Side-chain changes in a nanobody modelled against MoaD

The target is the molybdenum cofactor biosynthesis protein MoaD from unclassified Gammaproteobacteria.

Target sequence: MSTVTVWIPPALRGFVDGAHEMKVEASDVSSALAAVGRDHAGFLNRVLAPDGTLRPLVNIYVDEDNIRELQGLETPLADGRSVAIIPAIAGG

Starting nanobody (numbered sequentially, not by an antibody scheme): EVQLVESGGGVVQPGGSLRLSCVASRITGPILMLAWYRQTPGNQRDWLATIYSDGDTDYADSVKGRFTVSRDNAKNTVYLQMNSLRPEDTALYYCRDILTHYWGQGTLVTVSS

In silico complex, binder last:
Amino acid sequence: MSTVTVWIPPALRGFVDGAHEMKVEASDVSSALAAVGRDHAGFLNRVLAPDGTLRPLVNIYVDEDNIRELQGLETPLADGRSVAIIPAIAGG
Amino acid sequence: EVQLVESGGGVVQPGGSLRLSCVASRITGPILMLAWYRQTPGNQRDWLATIYSDGDTDYADSVKGRFTVSRDNAKNTVYLQMNSLRPEDTALYYCRDILTHYWGQGTLVTVSS
């Protein structure tokens, strides 16, 4: 288990009682999402599709790296890493 | 680590019903997203249904209206009620804790006349 900071984008703050960030204990990206969603059930539905895949219009970065270029939701997390949730908006 | 055990599989005639159970142990909090999948030999596991910690559910089109997922949080158990079973529902059925990536061992359902 690692302590990481999950950064919450403005569009999702309503599902996490207005939090901009949360420090959580997690070993990978999916466990970080679980830690946020434990008390905020609507949060998970906005980030993950029902089959557990990351929604197409949501990106997640571990520090500077998009997890789609890494191990996806199973990307391991070390202590002090940042997990940034960034909605992608199609079109301008 | 999370441990998931499926049960309730068996042999049933077309049109029949079965209820599968997925019992979770070694959990440190509620299961937030649990999904049912099935697999036939030589194929990928197909997603069937998901239930969330708040009781909300989603279903694949192939089973919508015939399968119902439910949960009993006091027993750490999720159920898959399968009605109007067809021969093509014959498969090994798995539950999966999506956020921990753990799978159960599977329970076999055979639908044949």
């Amino acid at each position: 288990m690692s302590t990481v900071t999950v950064w919450i984008p403005p569009a999702l703050r309503g599902f996490v009682d207005g939090a901009h960030e949360m420090k959580v204990e997690a070993s990978d990206v999916s466990s970080a999402l679980a830690a946020v969603g434990r008390d905020h059930a609507g949060f998970l539905n906005r980030v993950l599709a029902p089959d557990g895949t990351l929604r197409p219009l949501v990106n997640i970065y571990v520090d500077e790296d998009n997890i789609r270029e890494l191990q996806g939701l199973e990307t391991p997390l070390a202590d002090g890493r940042s997990v940034a949730i960034i909605p992608a908006i199609a079109g301008g | 680590e999370v441990q998931l055990v499926e049960s309730g599989g068996g042999v049933v005639q077309p049109g029949g019903s079965l209820r599968l159970s997925c019992v979770a142990s070694r959990i440190t909090g509620p299961i937030l997203m649990l999904a049912w999948y099935r697999q036939t030999p030589g194929n990928q596991r197909d997603w069937l249904a998901t239930i969330y910690s708040d009781g909300d559910t989603d279903y694949a089109d192939s089973v919508k209206g015939r399968f119902t997922v439910s949960r009993d949080n006091a027993k750490n158990t999720v159920y898959l009620q399968m009605n109007s079973l067809r021969p093509e529902d014959t498969a090994l059925y798995y539950c999966r804790d999506i956020l921990t990536h753990y799978w159960g061992q599977g329970t076999l359902v055979t639908v044949s006349s």

All structures and binding effects described here are computed predictions rather than measurements.

The first candidate makes the change Y52F and shows a large predicted loss against the starting design, which remains the current lead. Binder Tyr52, in CDR2, only grazes target Asn45 and Pro50, and with phenylalanine there the nanobody cannot be placed reliably. Such light contacts do not explain why removing a hydroxyl costs so much.

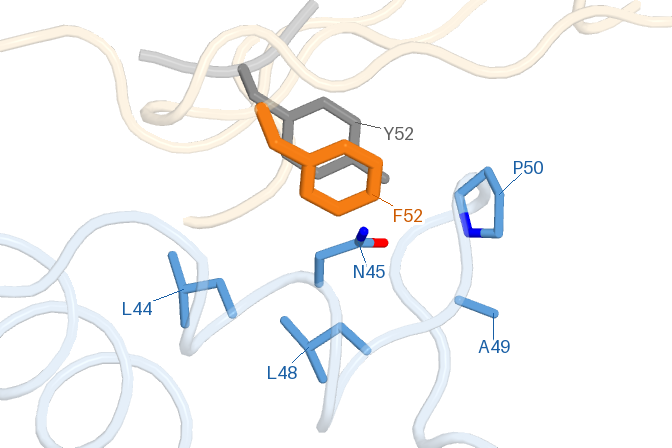
Y52F beside target Leu44, Asn45 and Pro50, with the old side chain in gray, the new one in orange and target residues in blue. Throughout, dashed lines are the polar contacts of just the one model drawn; a bond that most other predictions lack is treated as absent in the text.

L32N, in CDR1, is predicted to destabilize the complex severely. Binder Leu32 rests against Ala34, Arg38 and Leu44 on a helical part of the target, whereas the asparagine candidate has no dependable binding mode. A polar amide is probably a poor partner for two nonpolar side chains and the hydrocarbon stem of an arginine.

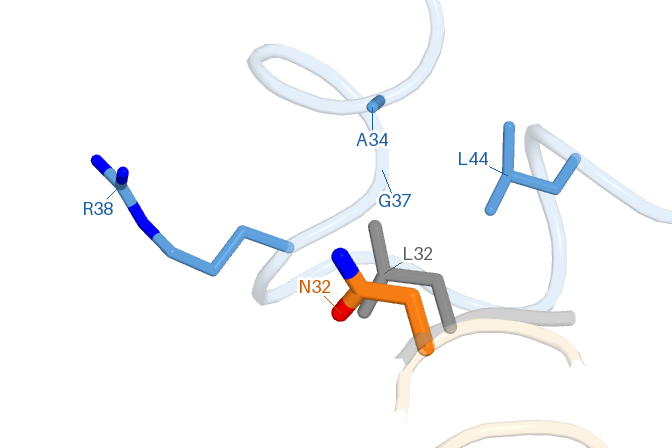
L32N with target Ala34, Arg38 and Leu44.

With L99Q, in CDR3, predicted affinity is lower. Binder Leu99 lies against target Ala34 and Leu44 while its backbone hydrogen-bonds to target Ser30. Glutamine keeps the same backbone groups, yet its complex is modelled with little certainty, which suggests that the hydrophobic side chain is what matters.

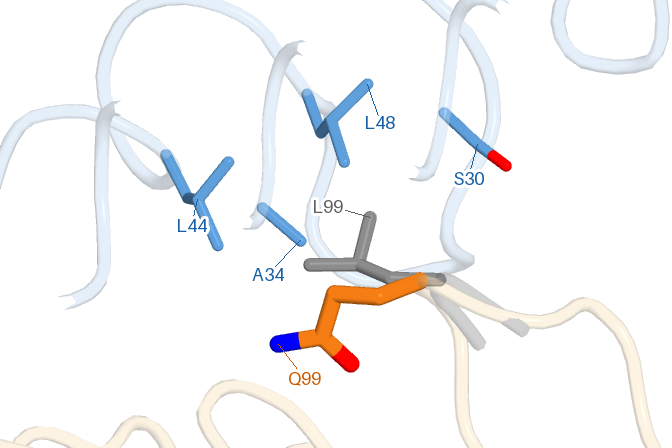
L99Q near target Ser30, Ala34 and Leu44.

The combination L32A+D58E+L99V is far less likely to bind, by the model. It shortens both binder leucines that cover target Ala34 and Leu44, and lengthens the CDR2 aspartate that touches target Pro50. No convincing arrangement emerges. Reduced hydrophobic burial is a plausible cause, although the three changes cannot be judged separately.

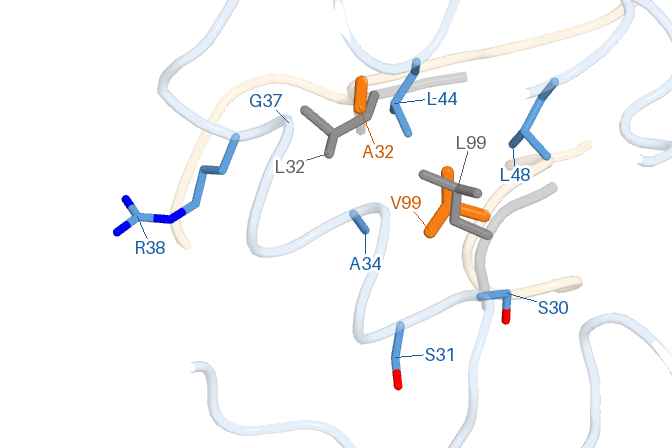
L32A and L99V around target Ala34, Arg38 and Leu44.

For T50V, in CDR2, the predicted effect is strongly negative. Binder Thr50 sits against Pro50 in a target loop and hydrogen-bonds to that residue's backbone. Valine has nearly the same shape but a methyl in place of the hydroxyl, so the model's failure to settle on a complex points to a need for the hydrogen bond.

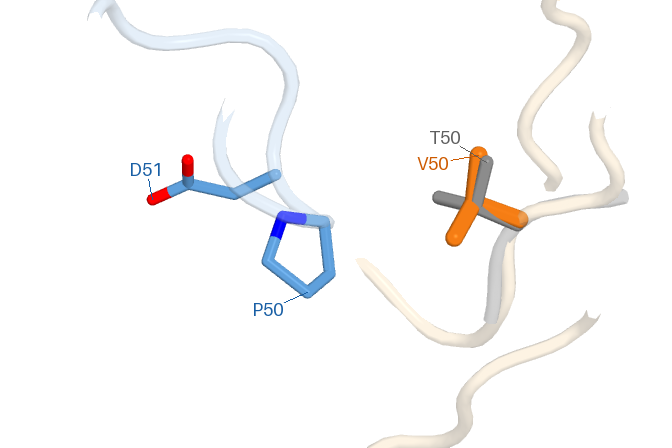
Binder change T50V next to target Pro50 and Asp51.

M33P+S53W+H101R gives a large predicted loss. In the current lead, Met33 of CDR1 contacts target Leu44 and Leu48, Ser53 of CDR2 has no consistent partner, and His101 of CDR3 hydrogen-bonds to target Ser30 and leans on Glu74. The candidate's position on the target is unresolved. Proline could distort CDR1 and tryptophan could crowd the interface, but no single change can be blamed.

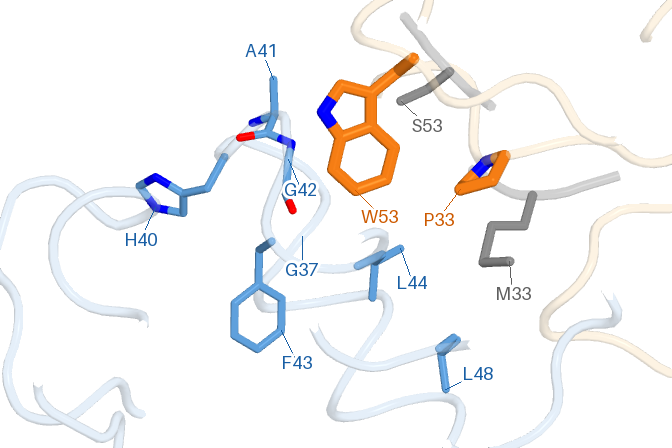
M33P and S53W near target Ala41, Leu44 and Leu48.

Predicted affinity is much lower with L32G. Glycine removes the entire binder side chain that meets target Ala34, Arg38 and Leu44, and no reliable complex is found. As with asparagine, nonpolar contact is presumably lost, and glycine may also loosen CDR1.

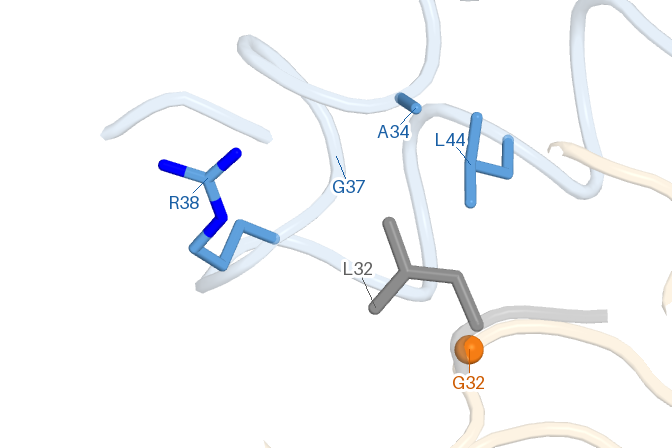
L32G opposite target Ala34, Arg38 and Leu44.

Y52F+S53A+D58Y is predicted to stabilize the complex, and this candidate becomes the current lead. All three changes lie in CDR2. Binder Phe52 presses against target Leu44, Asn45 and Pro50, where tyrosine made only glancing contact, and Ala53 brushes target Ala41. Binder Tyr58 keeps the aspartate's contact with Pro50 and also reaches Asn45, both packing against it and hydrogen-bonding to it.

Unchanged binder residues adjust too: Asp56 gains a hydrogen bond to target Asn45, Asp54 meets Gly42, and Met33 trades Leu44 for Pro50. Aromatic rings pair well with proline, which may help seat the loop. Since Y52F alone is a large predicted loss, its effect appears to depend on its neighbours, and the gain can be assigned only to the set.

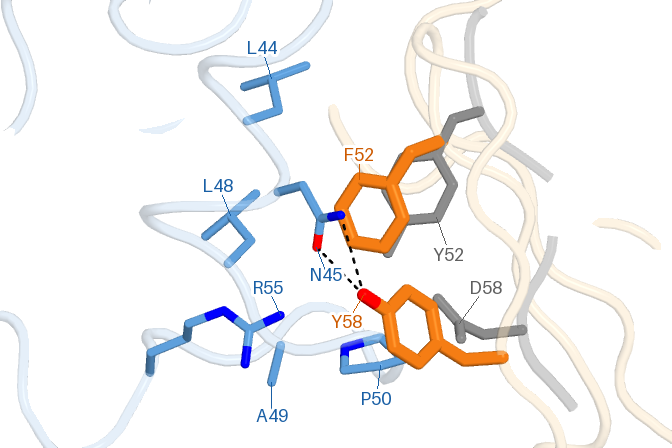
Y52F and D58Y around target Leu44, Asn45 and Pro50.

L99I leaves predicted affinity essentially unchanged and is not carried forward. Isoleucine only skims target Ser30, Ala34, Leu44 and Leu48, without the leucine's backbone hydrogen bond. Binder His101 also loses its bond to Ser30 and framework Trp47 leaves target Asp51, while binder Asp54 gains a bond to Asn45. These shifts may offset each other, and, in contrast to glutamine, a hydrophobic residue of leucine's size seems acceptable.

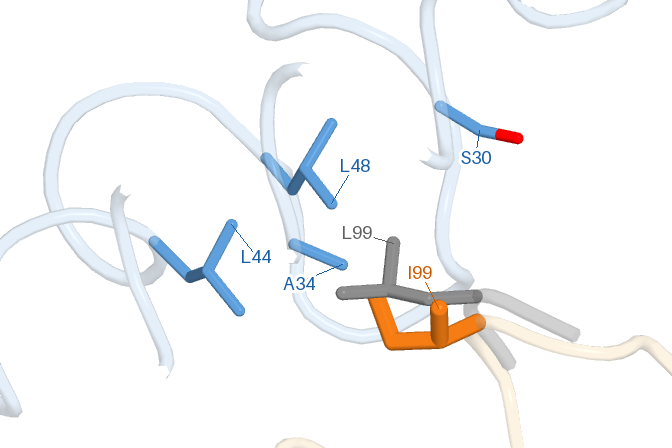
L99I with target Ser30, Ala34, Leu44 and Leu48.

The L32V candidate is less likely to bind than the current lead, by the model. Valine still reaches target Ala34, Arg38 and Leu44, and adds Gly37. The losses appear in CDR2, where binder Phe52 parts from target Pro50, Asp54 from Gly42, and Asp56 from its hydrogen bond with Asn45. The shorter side chain may maintain its own contacts by shifting the nanobody at that loop's expense.

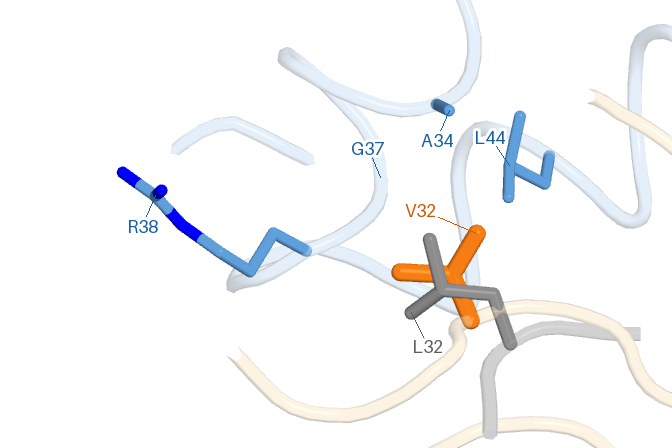
L32V against target Ala34, Gly37, Arg38 and Leu44.

For I98L, in CDR3, the predicted effect is neutral, and the current lead stands. Isoleucine contacts target Gly52, and leucine extends this to Asp51 in the same loop. In exchange, binder Trp47 loses Asp51, Met33 loses target Pro50, and His101 loses its bond to Ser30. Either isomer apparently supplies suitable nonpolar bulk.

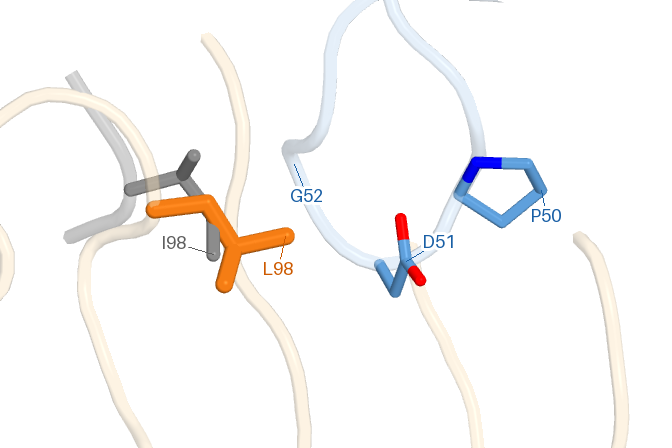
I98L beside target Pro50, Asp51 and Gly52.

L32E brings a large predicted loss. Replacing the binder leucine with glutamate might seem to offer a salt bridge to target Arg38, but the model finds no credible way to dock the candidate. A carboxylate is costly to strip of water next to target Ala34 and Leu44, and the result agrees with a preference for a sizeable nonpolar residue here.

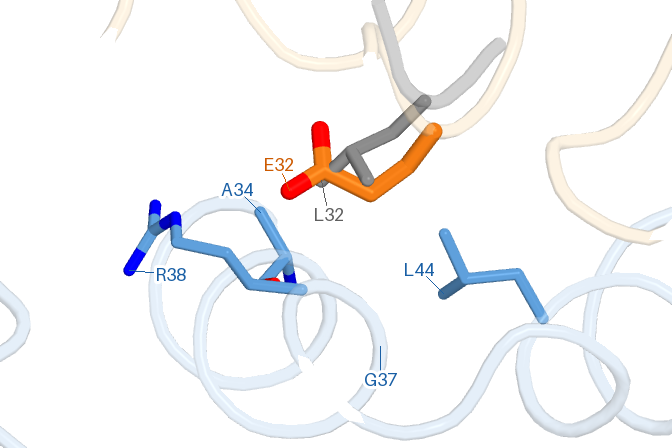
L32E facing target Ala34, Arg38 and Leu44.

F52L+A53R+L99W is predicted to destabilize the complex greatly. It removes the binder ring lying on target Leu44, Asn45 and Pro50, puts a long cation where alanine just reaches Ala41, and introduces a bulky indole where leucine fits against Ala34 and Leu44. The resulting binding mode is uncertain. Lost packing and crowding are both possible causes, and neither is isolated.

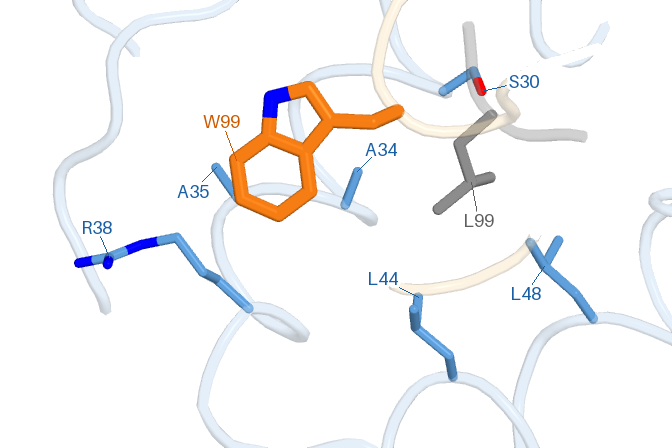
L99W among target Ser30, Ala34, Arg38 and Leu44.

With T50P, the nanobody is far less likely to bind, by the model, and has no well-defined placement. Like valine, proline lacks the hydroxyl that binder Thr50 offers to the backbone of target Pro50. It may additionally disturb the strand leading into CDR2. Both replacements support a role for that hydrogen bond.

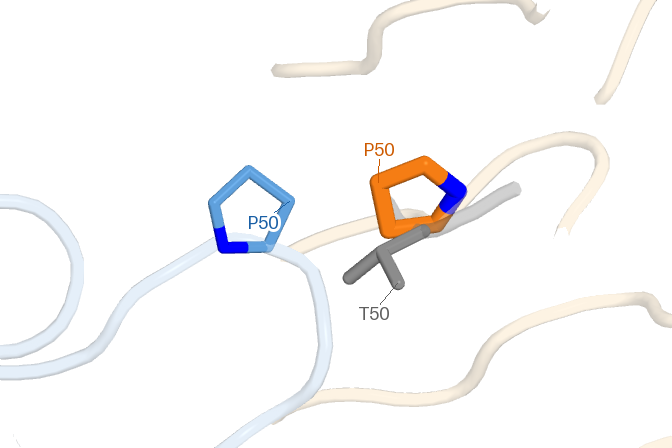
Binder change T50P next to target Pro50.

H101R on its own yields a predicted gain and joins the current lead. Histidine hydrogen-bonds to target Ser30 and rests on Glu74. Arginine gives up the Ser30 bond but keeps the Glu74 contact and forms salt bridges with both Asp28 and Glu74. Its reach and positive charge probably suit these acidic loop residues well enough to outweigh binder Trp47 slipping off target Asp51. The earlier loss with M33P+S53W+H101R therefore more likely reflects the accompanying changes or the older CDR2.

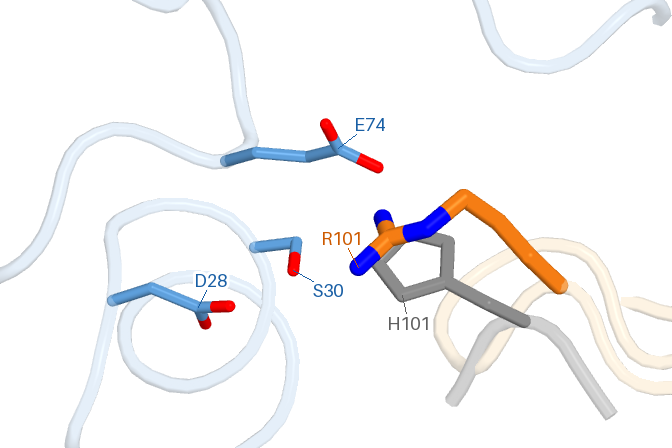
H101R with target Asp28, Ser30 and Glu74.

The predicted effect of F52H+L99R+R101Y is strongly negative, and no trustworthy complex is obtained. Histidine is more polar than the binder phenylalanine on target Leu44 and Pro50, arginine brings charge to the nonpolar site at Ala34 and Leu44, and tyrosine cannot form the salt bridges to Asp28 and Glu74. Any of these could contribute.

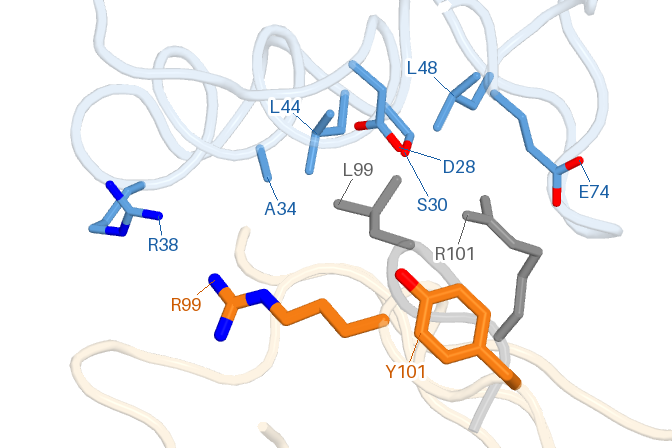
L99R and R101Y, laid onto the current lead's pose, near target Asp28, Ala34, Leu44 and Glu74.

Predicted affinity is higher with M33N, which is carried into the current lead. Binder Met33 contacts target Leu48 and Pro50, whereas the shorter asparagine touches Leu44. Binder Leu32 loses target Ala34, but framework Tyr37 hydrogen-bonds to the backbone of target Asp51, Trp47 returns to that residue, and binder Asp54 bonds to Asn45. Asparagine makes no hydrogen bond of its own to the target, so the benefit may come from leaving room for the framework to settle against the target loop.

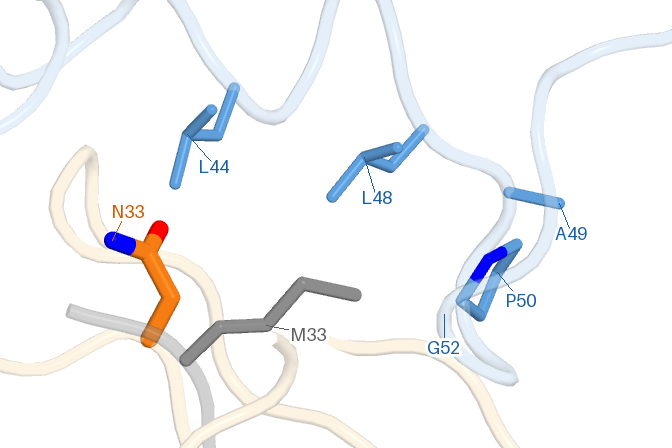
M33N near target Leu44, Leu48 and Pro50.

N33Y produces a large predicted loss. The tyrosine contacts target Leu48 and Gly52 instead of Leu44. Binder Leu32 regains target Ala34 and Leu44, but Leu99 loses its contacts with target Ser30 and Leu33. The ring may displace CDR3 from the helix, consistent with limited space at binder position 33, although the contacts only partly account for the size of the loss.

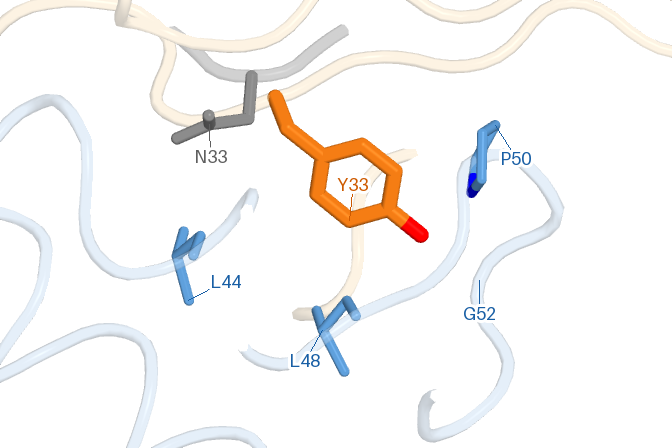
N33Y with target Leu44, Leu48, Pro50 and Gly52.

The best design overall carries M33N+Y52F+S53A+D58Y+H101R. Its predicted affinity is much higher than that of the starting nanobody, and its interface is modelled with confidence.

Final nanobody: EVQLVESGGGVVQPGGSLRLSCVASRITGPILNLAWYRQTPGNQRDWLATIFADGDTYYADSVKGRFTVSRDNAKNTVYLQMNSLRPEDTALYYCRDILTRYWGQGTLVTVSS

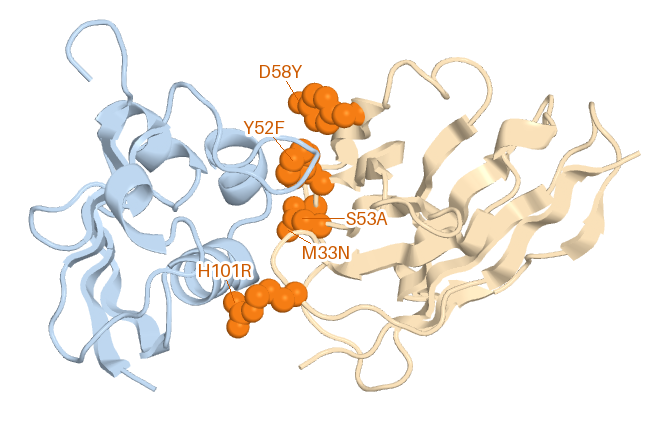
The whole final complex, with the target in pale blue, the binder in pale orange and the side chains that differ from the start as orange spheres.

Against this target, the predictions favor nonpolar cover for the surface formed by Leu33, Ala34, Leu44 and Leu48. Binder position 99 provides it with leucine, and isoleucine does about as well. Either isomer also serves at position 98, next to target Gly52. Leucine is the best residue tried at binder position 32, although it is not among the final model's steady contacts. At position 33, the compact asparagine is preferred to methionine or tyrosine.

Around target Asn45 and Pro50, the predictions favor aromatic packing combined with hydrogen bonds. Binder Phe52 and Tyr58, introduced together with Ala53, lie against Pro50, while Asp54, Asp56 and Tyr58 bond to Asn45. Binder Thr50 and Tyr37 bond to the backbone of the target loop at Pro50 and Asp51, with Trp47 packed alongside. Near target Asp28 and Glu74, a long positive side chain is favored: in the final model, Arg101 forms a salt bridge with the former and rests on the latter.

The changes to avoid, by the model, are polar, charged or smaller residues at binder position 32, a polar residue at 99, a large ring at 33, loss of the hydroxyl at 50, and Y52F without its accompanying CDR2 changes.